Client: A lone tyrosine stands out as the only aromatic residue in this site on KhpA, an RNA-binding protein from Acidimicrobiia. The target sequence, possibly a single domain, is: MSDAETTDPVVDEVVEDDAAAEGGEPAANAKSVLEYLVKQVVDDPEAVSVSTSEGRRGGIQLDVRVGEGDMGRVIGKRGRIAQSIRTVVRAAAVKDDTTVDIEFVD

The starting design, a 73-residue minibinder, is: EIIEAIFKLFRLFDELARDLDPEAAEILARGFVEFLRAFAEETGNYDEEAIKIVHEVRRMLYDLIKKKKKKKQ

Modelled complex:
């Protein structure tokens, strides 16, 4: 009579987060906010793109690309704009129930 | 134009904050205020009108956070 613990429902594949729902993106709020803020500060909003990928630590990585010459605007003096963007986007990701890393990619 | 963008962001943040922890809502509010301040400073639009808008937004966000902290169980 081993009492097998019937706690076997514990599945180990959190990978299903990404495919949990058809149509839902795991960082949709964070991605939308990030894209919107960056587009407000650049000269060429049409060149802005945000790529979503899985981070190695189980979170989500958002890569931001901007048009030529726009990266300085997104960073801002002393990095103030980029810092504020990271703060807002990370807070929005809490509602997505995930953590995000933001990378501004040349 | 910029006021309309702020209004849209504020509505979105208001909805987000309703379901967030007070800690996360506070971080969201601080980031938003910092963004507006930095953006106005970068564009040279840090005049009397911009200062008023930032203060009003800060006030509204404080009220939201205060409400969430009072809903603590």
């Amino acid at each position: 009579m081993s009492d097998a613990e019937t706690t076997d429902p514990v599945v180990d594949e959190v990978v299903e987060d990404d495919a949990a729902a058809e149509g839902g993106e795991p960082a949709a709020n964070a991605k939308s906010v990030l894209e919107y803020l960056v587009k407000q500060v650049v000269d060429d909003p049409e060149a802005v793109s945000v790529s979503t990928s899985e981070g190695r630590r189980g979170g989500i990585q958002l890569d931001v690309r901007v048009g030529e010459g726009d990266m300085g605007r997104v960073i801002g003096k002393r990095g103030r704009i980029a810092q504020s963007i990271r703060t807002v986007v990370r807070a929005a990701a809490v509602k997505d129930d995930t953590t995000v890393d933001i990378e501004f990619v040349d | 134009e910029i006021i309309e963008a702020i209004f849209k962001l504020f509505r979105l943040f208001d909805e987000l904050a309703r379901d967030l922890d007070p800690e996360a809502a506070e971080i969201l509010a601080r980031g938003f205020v910092e963004f507006l301040r930095a953006f106005a400073e970068e564009t040279g639009n840090y005049d009397e009108e911009a200062i008023k808008i930032v203060h009003e937004v800060r006030r509204m966000l404080y009220d939201l956070i205060k409400k969430k902290k009072k809903k603590k169980q």

How do they fit together?

Consultant: Every structure and binding effect I describe is computed, and none is measured. The binder's first helix passes that tyrosine, Y36, and the following loop meets the target's K95. Its second helix runs from the target's A91 and V88 to I81, R80 and the loop carrying G76 and K77. This design is our initial reference, and each variant is built on the reference of the moment.

Client: What is the expected outcome of L16Q+I27Y+F32W in the binder?

Consultant: Likely comparable to the reference. In the first helix, Q16 trades leucine's contact with the target's K95 for a hydrogen bond to N29. In the second, Y27 keeps the target's A91 and adds T87, while W32 only grazes V88, as phenylalanine does. None is carried forward.

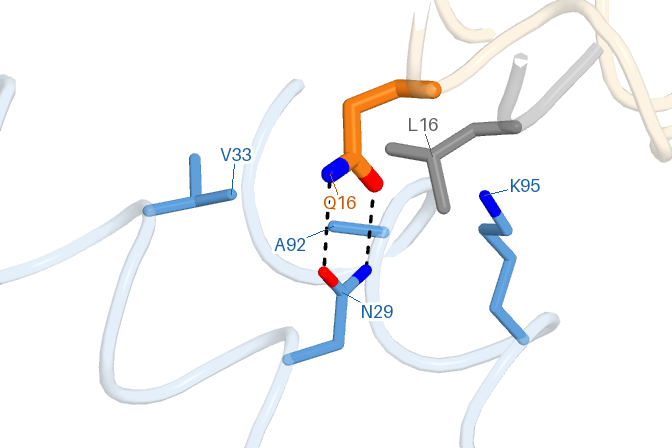
L16Q near the target's N29, V33, A92 and K95, with the old side chain gray, the new one orange and target residues blue. The close-ups each come from a single predicted structure, whose polar contacts are dashed; the text counts only contacts that most of the models share.

Client: Does G31L+F32L+A38Y favour binding or disfavour it?

Consultant: The prediction strongly disfavours it, and gives no reliable bound arrangement. In the reference, the binder's G31 skims the target's S84, T87 and V88, and its A38 sits against R80 and I81. Enlarging these small residues may hold the second helix off the surface, though I cannot separate the three mutations.

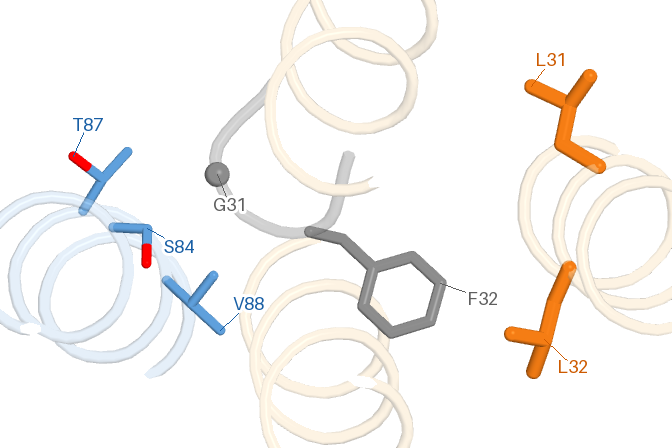
G31L+F32L laid onto the reference pose, beside the target's S84, T87 and V88.

Client: Does L16F+F39L make the binder less effective?

Consultant: No, it is predicted to be about equally effective. The binder's F16 reaches the target's N29 and V33 as well as K95, and its L9 picks up L37. The smaller L39 keeps the target's V41 but loses Q40. Gains and losses may cancel, and the reference stands.

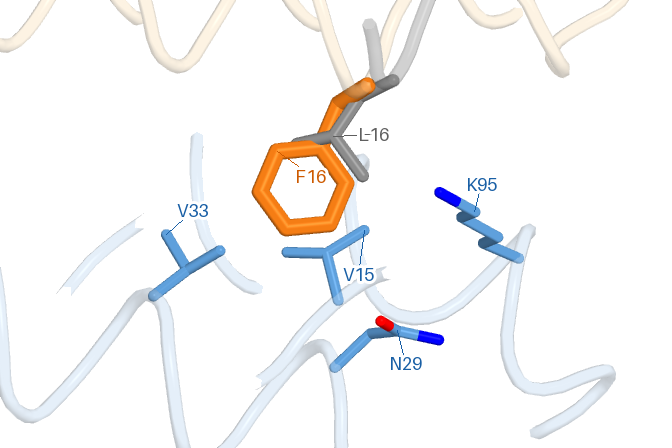
L16F with the old binder laid onto the new pose, near the target's V15, N29, V33 and K95.

Client: Does the F35L+E42L variant gain or lose affinity?

Consultant: It loses a great deal of predicted affinity, and its placement becomes uncertain. The binder's F35 normally covers a hydrophobic patch made of the target's L37, V41, I81 and I85, while its E42 hydrogen-bonds to the K77 backbone. Leucine probably fills that patch less well, and its side chain cannot make the bond. Either could matter.

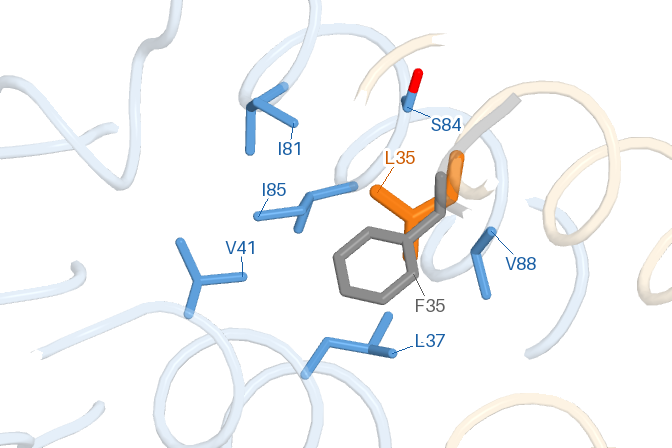
F35L among the target's L37, V41, I81, S84, I85 and V88.

Client: What does D19S+L28Y do to binding?

Consultant: It leaves modelled binding about unchanged. In the binder's loop, S19 replaces the salt bridge to the target's K95 with a hydrogen bond. Y28 lies against the target's V88 and A91 just as leucine does. The same partners stay engaged, and neither mutation is kept.

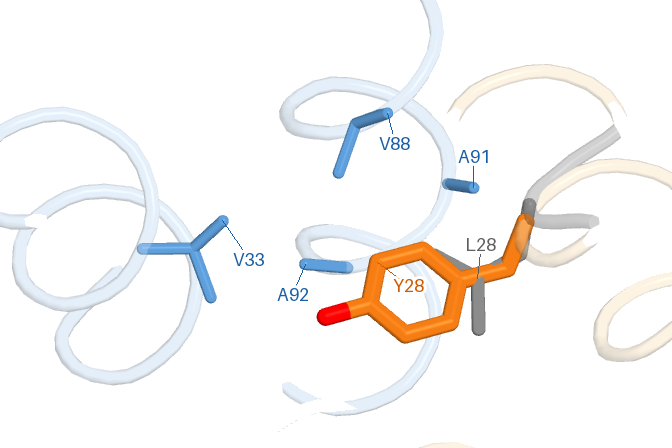
L28Y beside the target's V33, V88, A91 and A92.

Client: Does E15R+M60K weaken or strengthen the binder's grip?

Consultant: It strengthens the predicted grip, so this becomes the reference. The contacts do not explain why. The binder's E15 makes a backbone hydrogen bond to the target's K95, whereas R15 hardly reaches it, and position 60, in the third helix, has no lasting contact either way. Added positive charge might suit a target that is acidic overall, but that is conjecture.

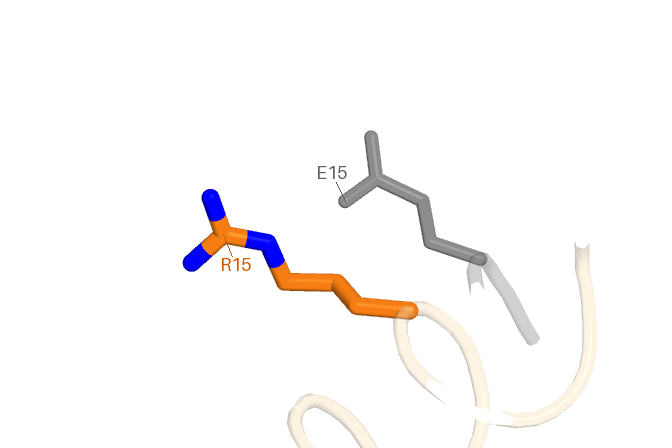
E15R, with no target residue close enough to be drawn.

Client: How is L9S+L12N+L20I expected to compare?

Consultant: Likely impaired. The binder's S9 still meets the target's Y36, with a backbone hydrogen bond, but gives up L37 and Q40. N12 loses the target's V33, and I20 keeps K95 but loses V94. Elsewhere, the binder's F35 gains S84 and its F39 loses Q40. I infer that the lost hydrophobic coverage outweighs the additions.

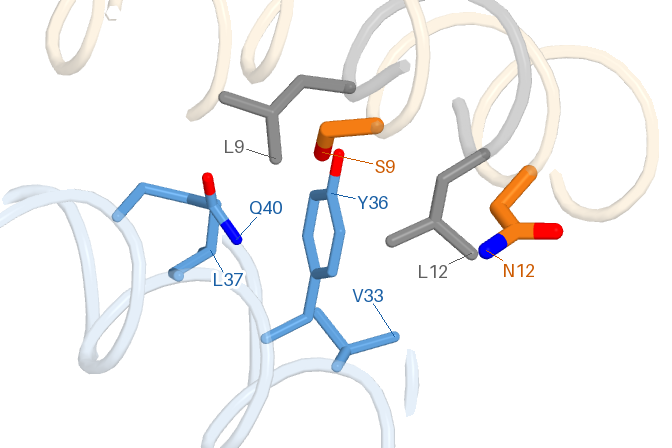
L9S+L12N facing the target's V33, Y36, L37 and Q40.

Client: Is L28I+E34K+E41K favourable or unfavourable?

Consultant: Very unfavourable in the prediction, with no dependable complex to inspect. The binder's E41 pairs with the target's R80 in the reference, and its E34 lies by S84, so the lysines bring positive charge toward a basic region. Isoleucine's branching may also fit poorly where leucine meets the target's V88 and A91. Their separate effects are unknown.

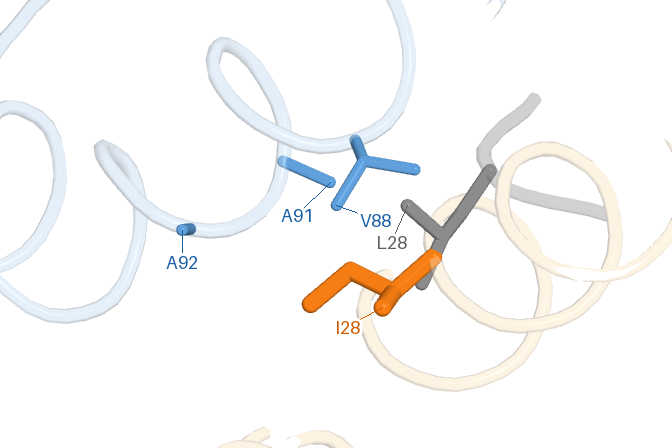
L28I near the target's V88, A91 and A92.

Client: Is the binder less effective with R15Y+F32R+E41P?

Consultant: Yes, it is predicted to be far less effective, and where it sits is unclear. The binder's R15 has little contact to lose. However, R32 puts a charge near the target's hydrophobic V88, and P41 removes the salt bridge to R80 and may distort the second helix. Both are plausible causes.

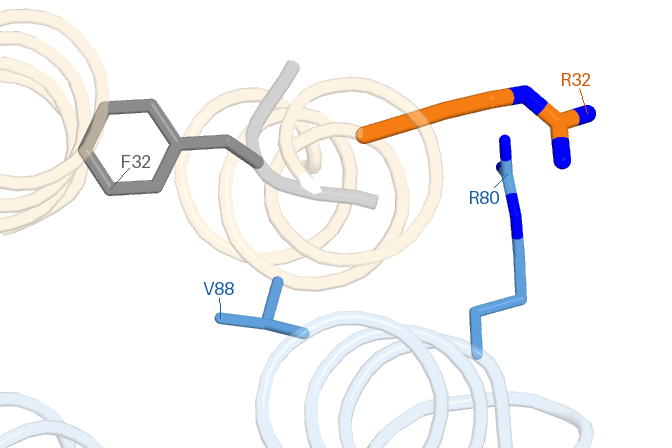
F32R laid onto the reference pose, with the target's R80 and V88.

Client: Does affinity rise or fall with A5Y+L12G?

Consultant: Predicted affinity falls. The binder's Y5 reaches further than alanine, resting on the target's Q40 and hydrogen-bonding to the backbone of Q40 and V41. But G12 loses the target's V33 and only brushes Y36, and the binder's E41 parts from R80. Glycine removes a hydrophobic side chain and tends to loosen helices, which may outweigh the new bonds.

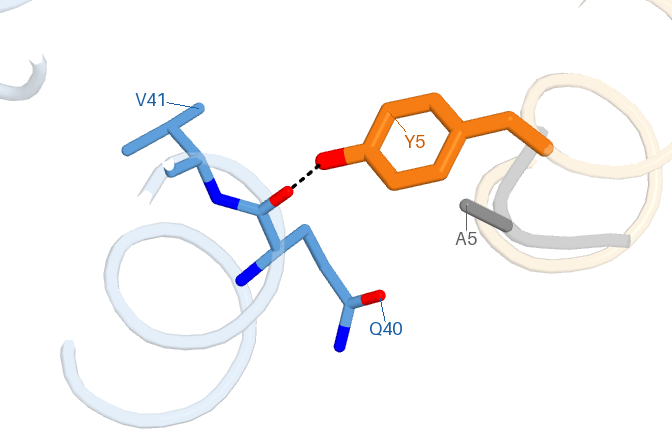
A5Y beside the target's Q40 and V41.

Client: How does L28E+E42K affect binding?

Consultant: It severely impairs modelled binding, leaving no trustworthy pose. The binder's E28 would press a charge against the target's nonpolar V88 and A91. Its K42 replaces the glutamate that bonds to the K77 backbone, in a region already rich in positive charge. Both look like mismatches.

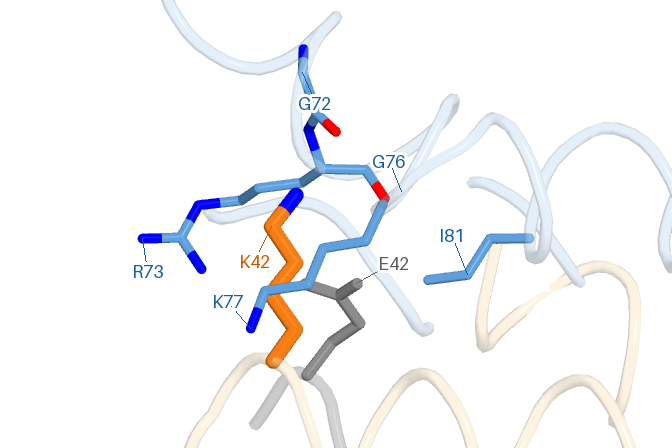
E42K laid onto the reference pose, near the target's G72, R73, G76, K77 and I81.

Client: Is the grip tighter or looser with R15H+A38L?

Consultant: Looser, by prediction. The binder's H15 stays as marginal to the target's K95 as arginine. L38 makes fuller contact with the target's R80 and I81 than alanine, yet the binder's E41 loses its salt bridge to R80. The extra bulk may be disturbing this end of the interface.

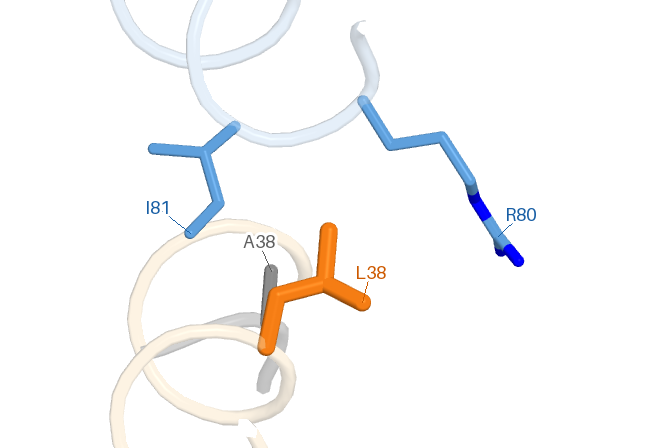
A38L against the target's R80 and I81.

Client: What is the expected result of L28F+E42T?

Consultant: Likely worse than the reference. The binder's F28 adds the target's A92 to V88 and A91. The shorter T42 keeps I81 but loses G76 and the hydrogen bond to the K77 backbone, and the binder's E41 again separates from R80. Since tyrosine appears tolerated at 28, I suspect the lost hold on the target's loop.

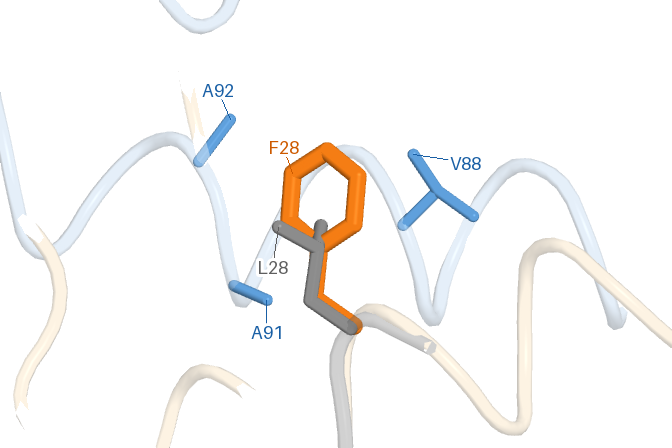
F28 from L28F beside the target's V88, A91 and A92.

Client: Does D19Y+F39Y help binding or hinder it?

Consultant: It is predicted to hinder it. The binder's Y19 still lies against the target's K95 but lacks aspartate's complementary charge. Y39 keeps the target's V41 and swaps its packing against Q40 for a hydrogen bond to that residue's backbone. Burying a hydroxyl may cost more than the bond repays, though the contacts do not settle it.

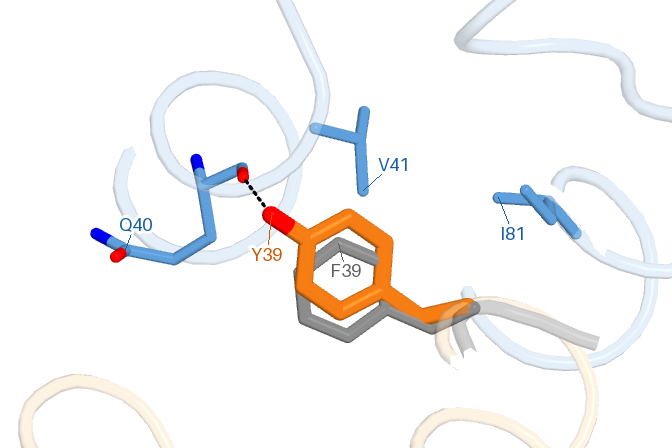
F39Y near the target's Q40, V41 and I81.

Client: Does A5I+K8A+L28M reduce the binder's effectiveness?

Consultant: No, it is predicted to be more effective, and becomes the reference. The binder's M28 shifts from the target's V88 and A91 to A91 and A92, where a flexible, nonpolar chain may settle well. I5 only grazes the target's Q40, and A8 has less contact with Y36 than lysine. No single mutation clearly explains the gain.

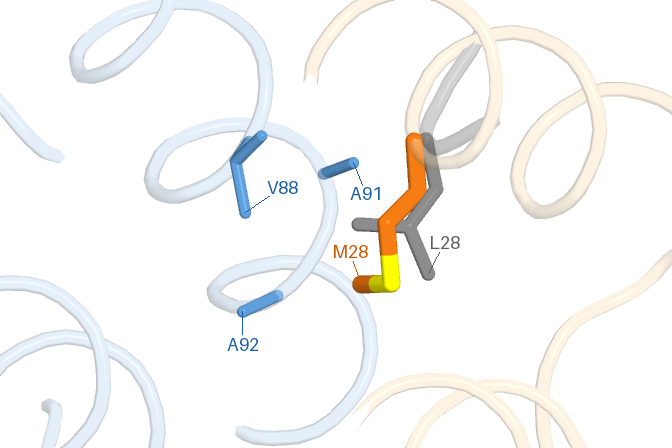
L28M beside the target's V88, A91 and A92.

Client: Is affinity gained or lost with A38L+E56D?

Consultant: Lost, in the prediction. The binder's L38 adds the target's I81 to its contact with R80, and the salt bridge from the binder's E41 disappears again. Position 56, in the third helix, stays clear of the target. Two setbacks with different accompanying mutations suggest that leucine is too bulky at 38.

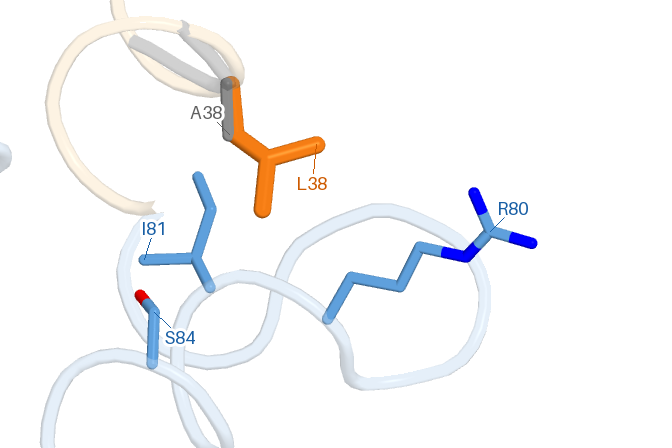
A38L with the old binder laid onto the new pose, near the target's R80, I81 and S84.

Client: What effect does L16F+F32L have?

Consultant: It enhances predicted binding and becomes the reference. The binder's F16 keeps the target's V33 and adds S32, while L32 retains V88. The binder's I5 and A8 now meet Q40, and A8 forms a backbone hydrogen bond to Y36, suggesting a better seated first helix. Both mutations appear in earlier variants that bring no gain, so context seems to matter.

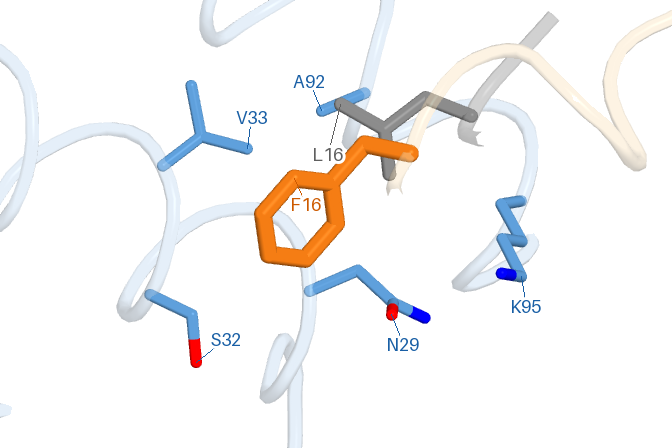
L16F near the target's N29, S32, V33, A92 and K95.

Client: Does G31H+F35I strengthen the grip or weaken it?

Consultant: It weakens the modelled grip. The binder's H31 meets the target's T87 and hydrogen-bonds to S84. I35 keeps L37 and I85 and adds S84, but loses the target's V41 and I81. Further away, the binder's I5, L12 and A24 lose Q40, V33 and V94 respectively, so the whole binder may be sitting less snugly.

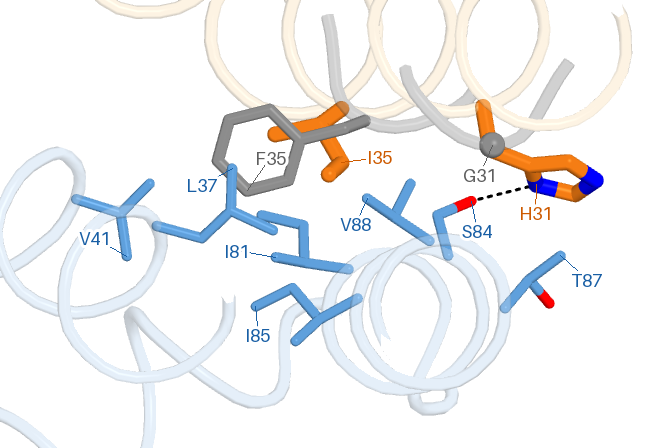
G31H+F35I facing the target's L37, V41, I81, S84, I85, T87 and V88.

Client: What outcome is expected for E41M+E42Q+K69R?

Consultant: Likely improved, making this the reference. The binder's M41 gives up the salt bridge to the target's R80, and R69, in the third helix, makes no lasting contact. Q42 loses its packing against K77 and I81 but keeps G76 and the hydrogen bond to the K77 backbone. The contacts do not explain the gain. They do suggest that the salt bridge is dispensable, so its loss may not be what hurts the earlier variants.

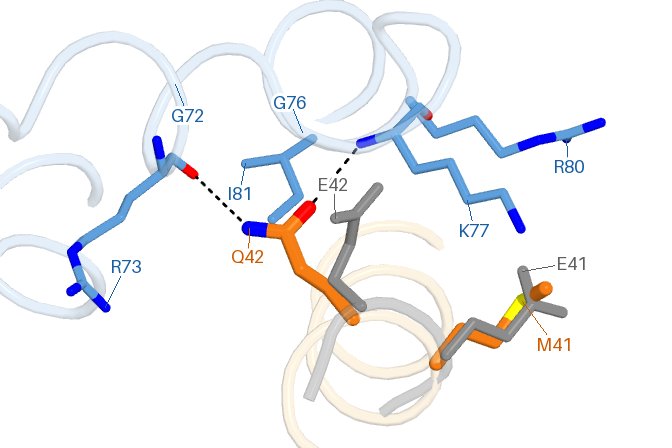
E41M+E42Q near the target's G72, R73, G76, K77, R80 and I81.

Client: Which design comes out best overall?

Consultant: That one, with a confidently modelled interface and far better predicted binding than the start. It carries A5I+K8A+E15R+L16F+L28M+F32L+E41M+E42Q+M60K+K69R, and its sequence is: EIIEIIFALFRLFDRFARDLDPEAAEIMARGLVEFLRAFAMQTGNYDEEAIKIVHEVRRKLYDLIKKKRKKKQ

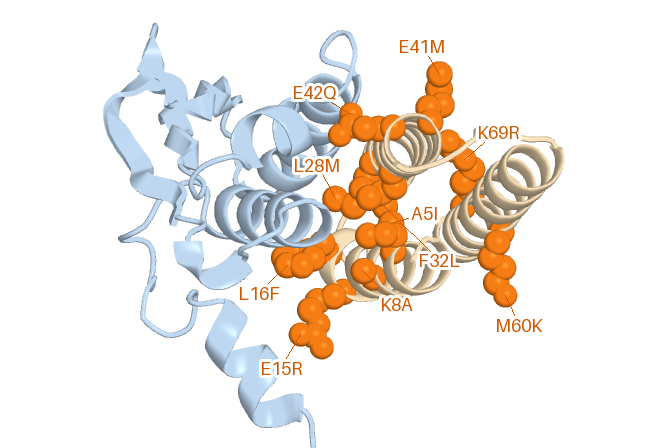
The final complex, with the target pale blue, the binder pale orange and side chains that differ from the start as orange spheres.

Client: So what does this target want from a binder?

Consultant: The predictions favour broad nonpolar coverage with polar contacts at the edges, although the mutations come in groups, so each preference is an inference. On the binder's second helix, they favour F35 over the target's L37, V41, I81 and I85, F39 against its V41, and M28 and L32 along the stretch from V88 to A92. Binder positions 31 and 38 do best small. Position 42 suits glutamine or glutamate, long enough to hydrogen-bond to the target's K77 backbone.

On the first helix, they favour I5 by the target's Q40, A8 against Y36, leucines at 9 and 12, and F16 over the target's S32 and V33. In the binder's loop, D19 and L20 hold the target's K95, though serine appears tolerated at 19.

They disfavour charges at binder positions 28 and 32, smaller aliphatic residues at 35, bulk at 31 or 38, and stripping the hydrophobic side chains from the first helix. Proline in the second helix and lysines facing the target's K77 and R80 also look best avoided.